The binder, an antibody Fv, covers a patch of strands and loops on the putative regulatory protein B0H94_103155 from Salsuginibacillus. This surface mixes hydrophobic side chains with asparagines and a basic loop. All structures and binding effects described here are computed, and none is measured.

Target: MNEKPINLGFGNMMPPGRIVSIVNSDSAPTKRLIQEARDRKMLIDVTNGRKTRSIILADSDHVILSAIQPETVAQRLHTTDEEE

Starting design: VH: EVQLQESGPSLVKPSQTLSLTCSVTGDSVSSKGWSWIRKFPGNKLEYMGYINPFGVTYYHPSLKSRISITRDTSKNQYYLQLNSVTTEDTATYYCASSSFDVWGAGTTVTVSS VL: DIVLTQSPATLSVTPGDSVSLSCRASQSVRDDLHWYQQKSHESPRLLIKYADERLSGIPSRFSGSGSGTDFTLSINSVETEDFGMYFCQQVYDDPFTFGGGTKLEIK

This is the structural model for those sequences.
């Protein structure tokens, strides 16, 4: 069970158990997903001005925008127990 | 509709601290990242740094020893503090969203004795 | 720091002309490049994000192209309200940096 936070980029740490899904920013419905979250004040943008690469859905219904590739986020979910 | 407005002094003496406020309306200061940018005489733009939704900051390396960006979620504001200013810090200061799609009107600060 | 070199420094044109403004990066910034217009006594206005994505409300006569190190802002049939300064900005790596600007002025 991975309990250590994972880095979503630039030191933005998230508990892995709160992640419901990781969505590639290139998929067709992503613009609507982002806009709906923005309209509900549930969008958290941690890209720091860089292009969004990953869209992370949290169990709190927040939508988190990250500049890290979705494969990298997924790898961090599998390896967080092995890092300091 | 998101709006940003800078406020603070227009004149600061050398060696003093420049303090500016950006008031955010139409969005929460904790929902996205917010930046400070300045424009020097001669049309040179410099990105100064940001504060993100989690309160994590980034500062331009040339300013790192003198800059602080903070926020107050209860007032929906974020702040720039620049210590030990010189005449070379004379510029128009802008607050902007980290996506750079929303900018304040800018405030001109002159550093002069 | 990534240096952005804009050319030409000044473009003098007649309304109706079509122009291209160049921005060249000292290293690849992929498509992480923005274009701004700034008129006298105004804040910068984001026109194009990520090399080619025009913002809502920006006239279709503006378009961006390029990737890597070479980027172009095109203005098809310049209008009188288009005169002013144009800046590029890279948002690929810290610190974000701006180009020196191109002044678009009436001939």
């Amino acid at each position: 069970m991975n309990e250590k936070p994972i880095n979503l980029g630039f030191g933005n740490m998230m508990p892995p158990g709160r992640i419901v899904s990781i969505v590639n920013s290139d998929s067709a419905p992503t613009k609507r997903l982002i806009q709906e979250a923005r309209d509900r004040k549930m969008l958290i943008d941690v890209t720091n001005g860089r292009k969004t690469r990953s869209i992370i859905l949290a169990d709190s219904d927040h939508v988190i925008l990250s500049a890290i590739q979705p494969e990298t986020v997924a790898q961090r979910l599998h390896t967080t127990d092995e890092e300091e | 509709e998101v709006q940003l407005q800078e406020s603070g002094p227009s004149l600061v003496k050398p060696s003093q601290t420049l303090s500016l406020t950006c008031s955010v309306t139409g969005d929460s200061v904790s929902s996205k990242g917010w930046s400070w940018i300045r424009k020097f005489p001669g049309n040179k733009l410099e990105y100064m740094g940001y504060i993100n939704p989690f309160g994590v900051t980034y500062y331009h390396p040339s300013l790192k020893s003198r800059i602080s960006i903070t926020r107050d979620t209860s007032k929906n504001q974020y702040y720039l503090q620049l210590n030990s200013v010189t005449t070379e810090d004379t510029a128009t200061y802008y607050c902007a969203s980290s996506s750079f799609d929303v900018w304040g009107a800018g405030t001109t600060v002159t550093v002069s004795s | 720091d990534i240096v952005l070199t804009q050319s030409p420094a000044t473009l003098s044109v007649t309304p109706g002309d079509s122009v291209s403004l160049s921005c060249r990066a000292s290293q690849s910034v992929r498509d992480d490049l923005h274009w701004y217009q700034q008129k006298s006594h105004e804040s910068p206005r984001l026109l194009i994000k990520y090399a080619d994505e025009r913002l809502s409300g920006i006239p279709s006569r503006f378009s961006g192209s390029g990737s890597g190190t070479d980027f172009t802002l095109s203005i098809n049939s310049v209008e009188t309200e288009d005169f002013g300064m144009y800046f590029c900005q890279q948002v690929y790596d810290d610190p974000f940096t701006f180009g020196g600007g191109t002044k678009l002025e009436i001939k």

Numbering runs sequentially along each chain, without an antibody numbering scheme. Binder residues are called heavy or light, and the baseline is the best design so far.

## Trial 1: heavy 56

Heavy V56, in CDR-H2, grazes target F10 and N12. What does V56G do?

Computed binding goes down, and the complex cannot be modelled reliably. Glycine may loosen the loop when nothing else changes to support it.

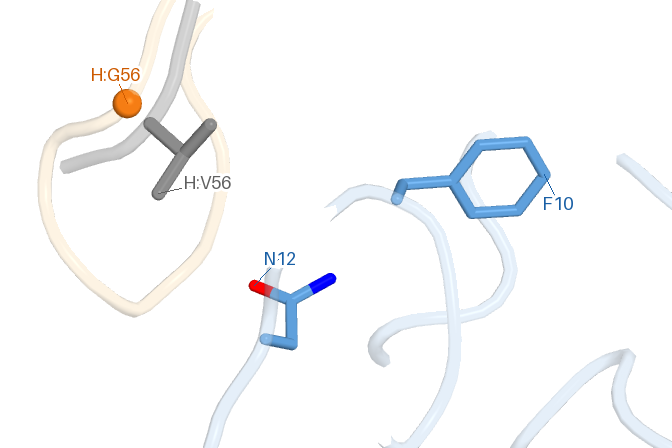
Heavy V56G near target F10 and N12, with the old side chain gray, the new one orange and target residues blue. Only one of the repeated predictions is pictured each time, with dashes for its possible hydrogen bonds; the text goes by what most predictions agree on, which may be fewer bonds.

## Trial 2: light 94

Light D94, in CDR-L3, forms a salt bridge with target R50. How does D94L fare?

It brings a predicted loss, with no dependable structure. A greasy leucine may sit poorly beside the charged arginine.

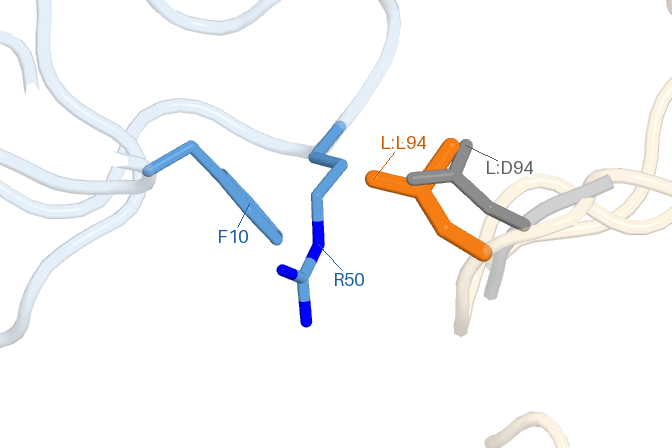
Light D94L with target F10 and R50.

## Trial 3: light 92

Light Y92 hydrogen-bonds to target R50 through its own backbone. Does Y92W matter?

Computed binding holds steady, so tyrosine stays. The bond persists, as suits a main-chain contact, and a new salt bridge from light D32 to target R53 brings no net benefit.

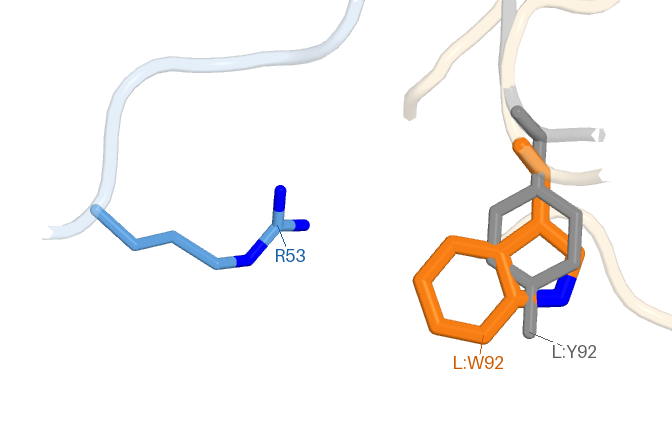
Light Y92W with target R53.

## Trial 4: heavy 31

Heavy S31, in CDR-H1, lightly brushes target L43, I44 and D45. What follows from S31M?

The result is a predicted loss. The binder's placement becomes uncertain, leaving no contacts to explain why.

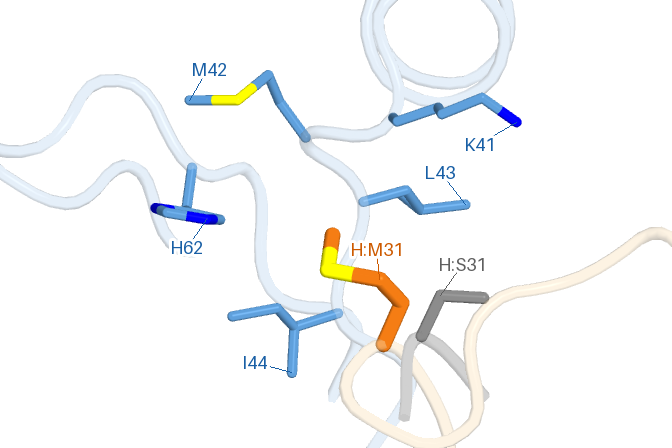
Heavy S31M near target M42, L43 and I44.

## Trial 5: heavy 50

Heavy Y50 lies against target N48 and hydrogen-bonds to it. What happens with Y50R?

Computed binding goes down, and no trustworthy arrangement emerges. Arginine gives up the aromatic face and adds positive charge near target R50, either of which could hurt.

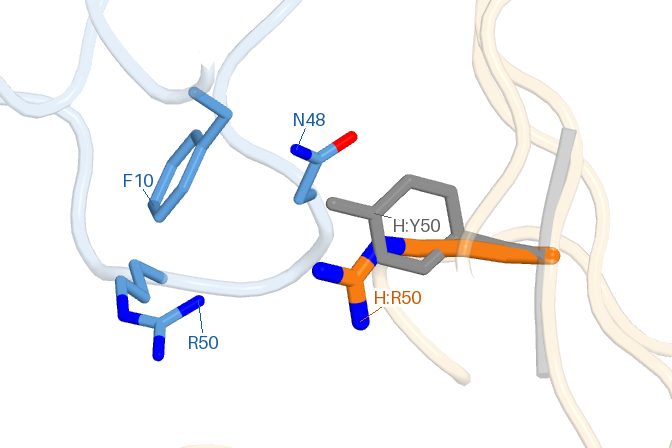
Heavy Y50R with target F10, N48 and R50.

## Trial 6: both first CDRs

Heavy S31 skims target L43 to D45, while light D32 has marginal contact with target K51 and R53. How do heavy S31G and light D32Y fare together?

They give a predicted loss and an unreliable model. Removing an acid near basic residues may be costly, but the edits cannot be separated.

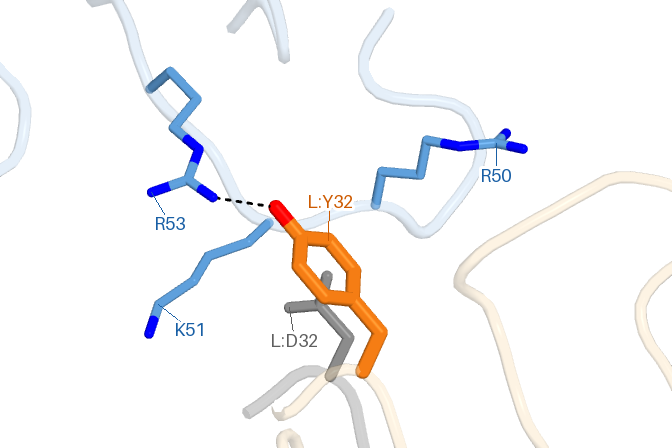
Light D32Y with target R50, K51 and R53.

## Trial 7: heavy 27, 50 and 54

Heavy D27 has no stable target contact, heavy Y50 holds target N48, and heavy F54 rests on target N12, I44 and V46. What comes of D27W, Y50N and F54Y?

Computed binding goes down, and the docking is doubtful. Losing a ring or bringing a hydroxyl to a hydrophobic patch could be responsible.

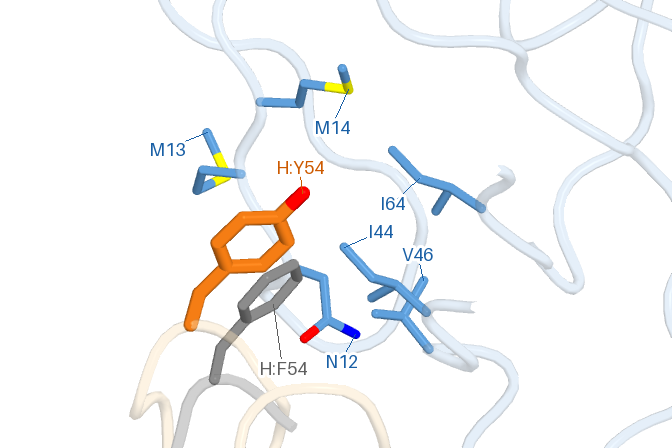
Heavy F54Y near target N12, I44, V46 and I64.

## Trial 8: heavy 31 and light 92

Heavy S31 still only brushes the target, and the light Y92 backbone bonds to target R50. What about heavy S31W with light Y92H?

This is a predicted gain, and both edits enter the baseline. Heavy W31 spreads over target R38, L43 and D45, bonding backbone to backbone with D45. Light H92 keeps its bond, though light Y50 loses its hold on target R50. The broad indole plausibly helps, but neither edit is tested alone.

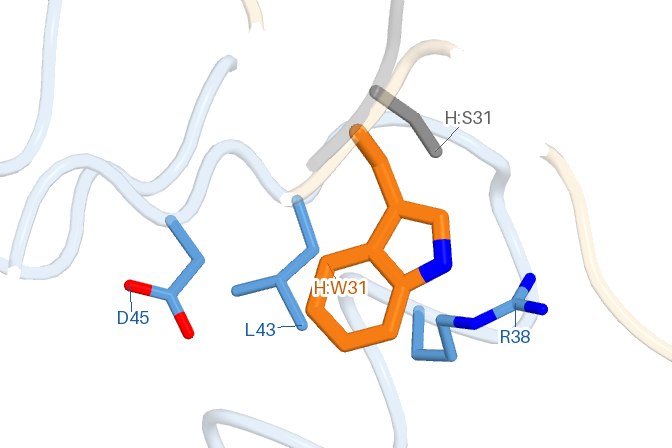
Heavy S31W with target R38, L43 and D45.

## Trial 9: heavy 52

Heavy N52 now hydrogen-bonds to target N12 and N48. What is the effect of N52G?

Computed binding goes up, and glycine is kept. It makes no lasting contact, but heavy V56 settles on target G11, heavy S98 meets target N48, and light Y50 bonds to the target G49 backbone. Removing the side chain may let its neighbours fit more closely.

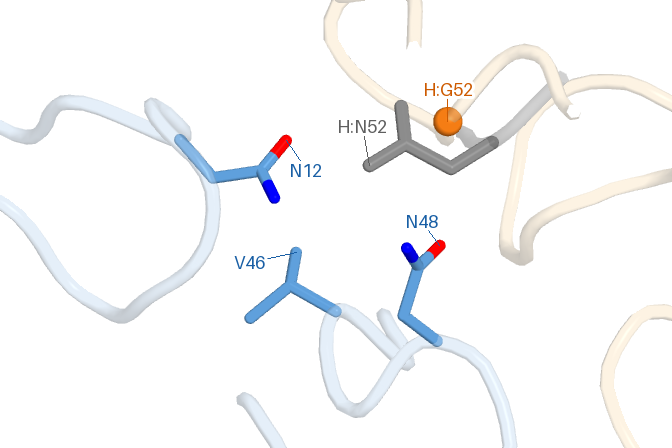
Heavy N52G with target N12, V46 and N48.

## Trial 10: heavy 29

Heavy V29, in CDR-H1, makes no consistent target contact. Does V29I change anything?

It yields a predicted gain and joins the baseline. Isoleucine makes no steady contact either, and heavy K32 stops packing against target D45. The contacts do not explain the gain.

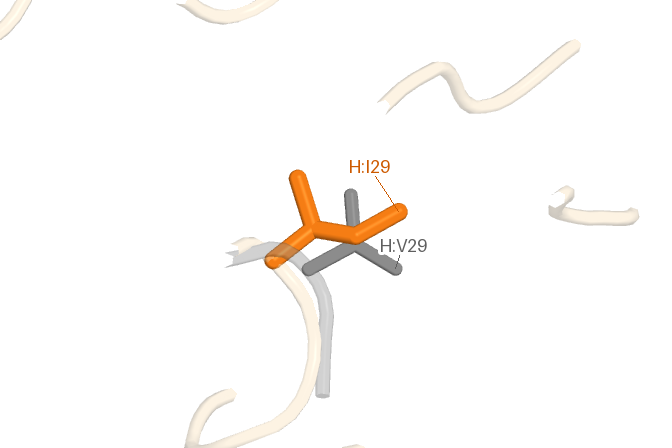
Heavy V29I, with no target residue close enough to draw.

## Trial 11: heavy 31 and 56, light 93

Heavy W31 covers target R38, L43 and D45. Heavy V56 grazes target F10 to N12, and light D93 grazes target R50. How do heavy W31S, heavy V56G and light D93N combine?

Computed binding goes down sharply, despite new hydrogen bonds elsewhere. Serine retains the backbone bond to target D45 but loses the indole's packing. That is a likely cost, though the other edits may contribute.

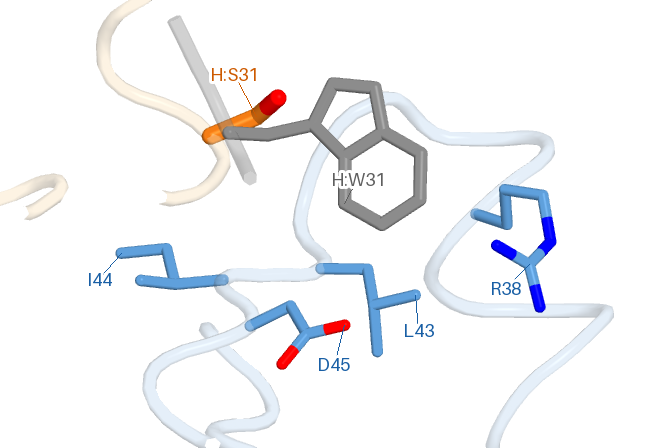
Heavy W31S with target R38, L43, I44 and D45.

## Trial 12: light 50

Light Y50, in CDR-L2, bonds to the backbone of target G49, R50 and K51 and leans on the latter two. What does Y50E do?

A predicted loss follows. Glutamate retains only packing on target K51, suggesting that complementary charge cannot replace tyrosine's ring and hydroxyl.

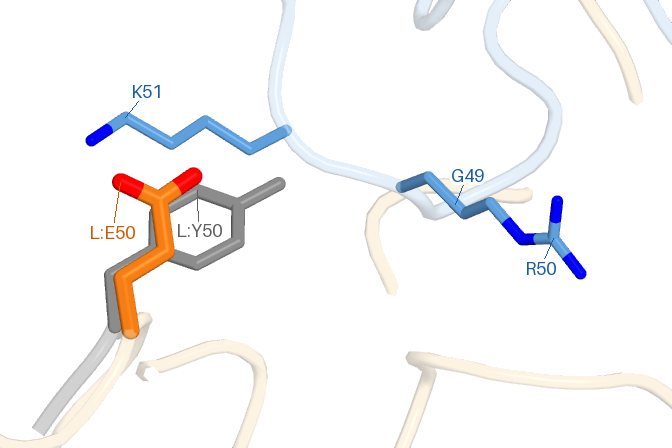
Light Y50E with target G49, R50 and K51.

## Trial 13: heavy 56 again

Heavy V56 remains at the edge of target F10, G11 and N12. How does V56G alone fare on this baseline?

Computed binding goes down. Glycine loses steady contact, and new interactions, including a bond from heavy Y50 to target N12, apparently fail to compensate.

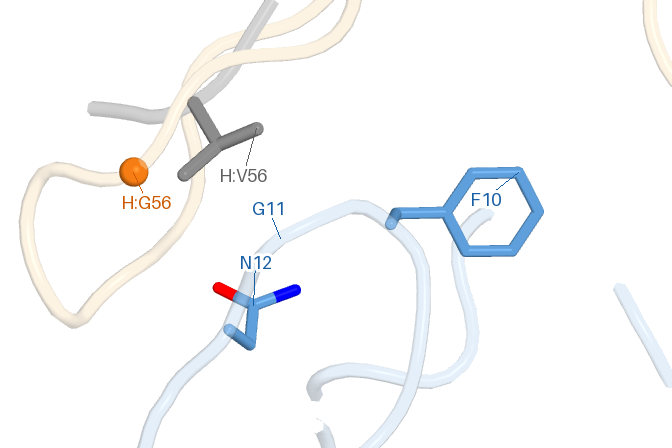
Heavy V56G with target F10, G11 and N12.

## Trial 14: heavy 50 again

Heavy Y50 still packs against and bonds to target N48. What does Y50F change?

Computed binding is essentially level, and tyrosine stays. Phenylalanine loses the bond but contacts target F10 as well as N48, while light Y50 loses bonds to the target backbone. The ring seems to matter more than the hydroxyl.

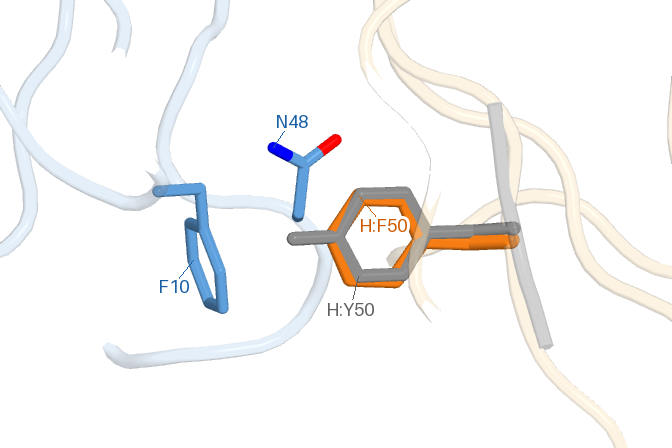
Heavy Y50F with target F10 and N48.

## Trial 15: heavy 32 and 54, light 96

Heavy K32 just reaches target D45, heavy F54 covers target N12, I44 and V46, and light F96 rests on target R50. What results from heavy K32H, heavy F54I and light F96L?

The predicted loss is large, with no credible placement of the binder. Removing aromatic packing from both chains is a plausible cause, though no edit is isolated.

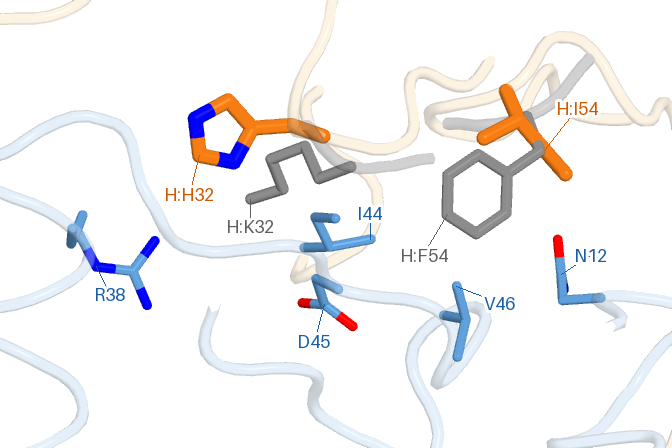
Heavy F54I and K32H near target N12, R38, I44, D45 and V46.

## Trial 16: light 50 again

Light Y50 still engages target G49 to K51. How does Y50L perform?

Computed binding goes down. Like glutamate, leucine keeps only the packing on target K51, so this site probably needs tyrosine's shape and hydrogen bonding.

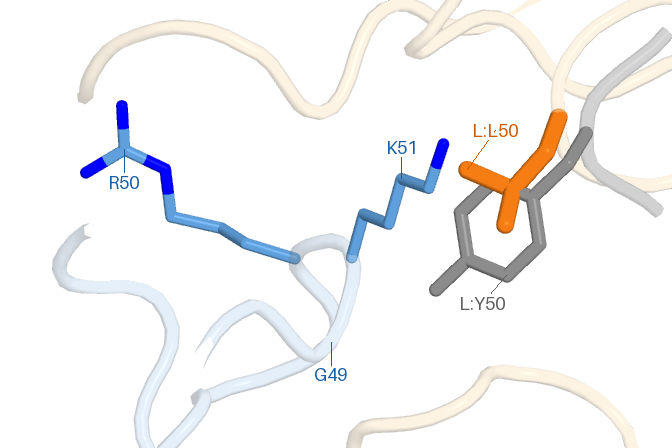
Light Y50L with target G49, R50 and K51.

## Trial 17: heavy 56 and 58, light 96

Heavy V56 grazes target F10 to N12, heavy Y58 has no stable contact, and light F96 lies on target R50. What do heavy V56G, heavy Y58D and light F96Y do together?

They produce a predicted gain, and all are kept. Light Y96 packs against target N48 and R50, bonding to the N48 backbone and to R50. Heavy D58 and Y50 meet target F10, while heavy Y47 and Y50 bond to target N48 and N12, respectively. Since V56G alone is unfavorable, its partners probably offset or accommodate it.

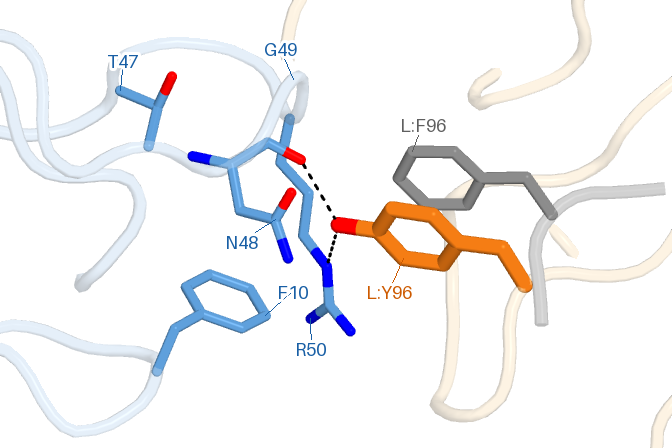
Light F96Y with target F10, N48, G49 and R50.

## Trial 18: light 94 again

Light D94 retains its salt bridge to target R50. What happens with D94S?

Computed binding goes up, and serine is kept. It only brushes target F10, and light V91 and Y96 lose bonds to target R50. However, the backbones of heavy G56 and T57 now bond to target N12 and the F10 backbone, respectively. A small polar residue may permit a fit that leucine, on the earlier baseline, does not.

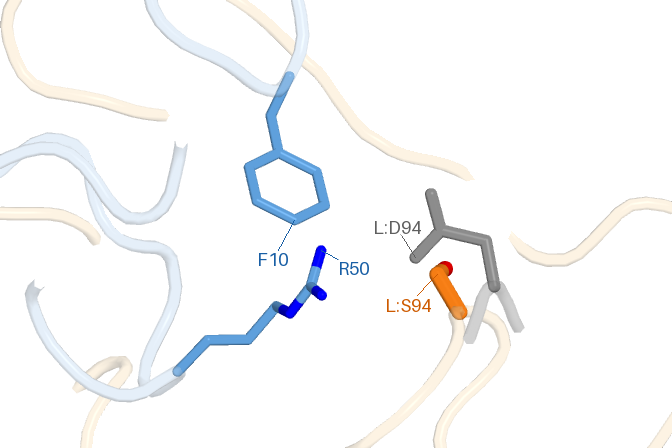
Light D94S with target F10 and R50.

## The resulting design

The best design carries heavy V29I, S31W, N52G, V56G and Y58D, with light Y92H, D94S and F96Y. Its computed binding is far above that of the start, and its interface is modelled with confidence.

Final design: VH: EVQLQESGPSLVKPSQTLSLTCSVTGDSISWKGWSWIRKFPGNKLEYMGYIGPFGGTDYHPSLKSRISITRDTSKNQYYLQLNSVTTEDTATYYCASSSFDVWGAGTTVTVSS VL: DIVLTQSPATLSVTPGDSVSLSCRASQSVRDDLHWYQQKSHESPRLLIKYADERLSGIPSRFSGSGSGTDFTLSINSVETEDFGMYFCQQVHDSPYTFGGGTKLEIK

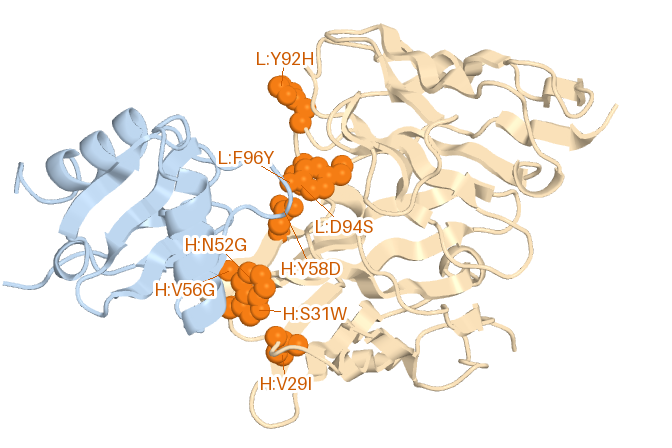
The whole final complex, with the target pale blue, the binder pale orange and changed side chains as orange spheres.

## What this target wants

The predictions favor aromatic rings at the main contacts: heavy W31 over target R38 and L43 to D45, heavy F54 beside P53 on target I44 and V46, and tyrosine or phenylalanine at heavy 50 against target F10 and N48. Light Y50 and Y96 offer the target's N48 to K51 loop both rings and hydroxyls. Evidence for heavy W31, heavy F54 and light Y96 comes from combined edits.

The models also favor glycine at heavy 52, isoleucine at heavy 29 and serine at light 94. Heavy D27 and light D31 form salt bridges with target R38 and K51, but the bridge to target R50 proves dispensable.

The predictions argue against arginine at heavy 50, methionine at heavy 31, leucine at light 94, glutamate or leucine at light 50, and glycine at heavy 56 without supporting edits.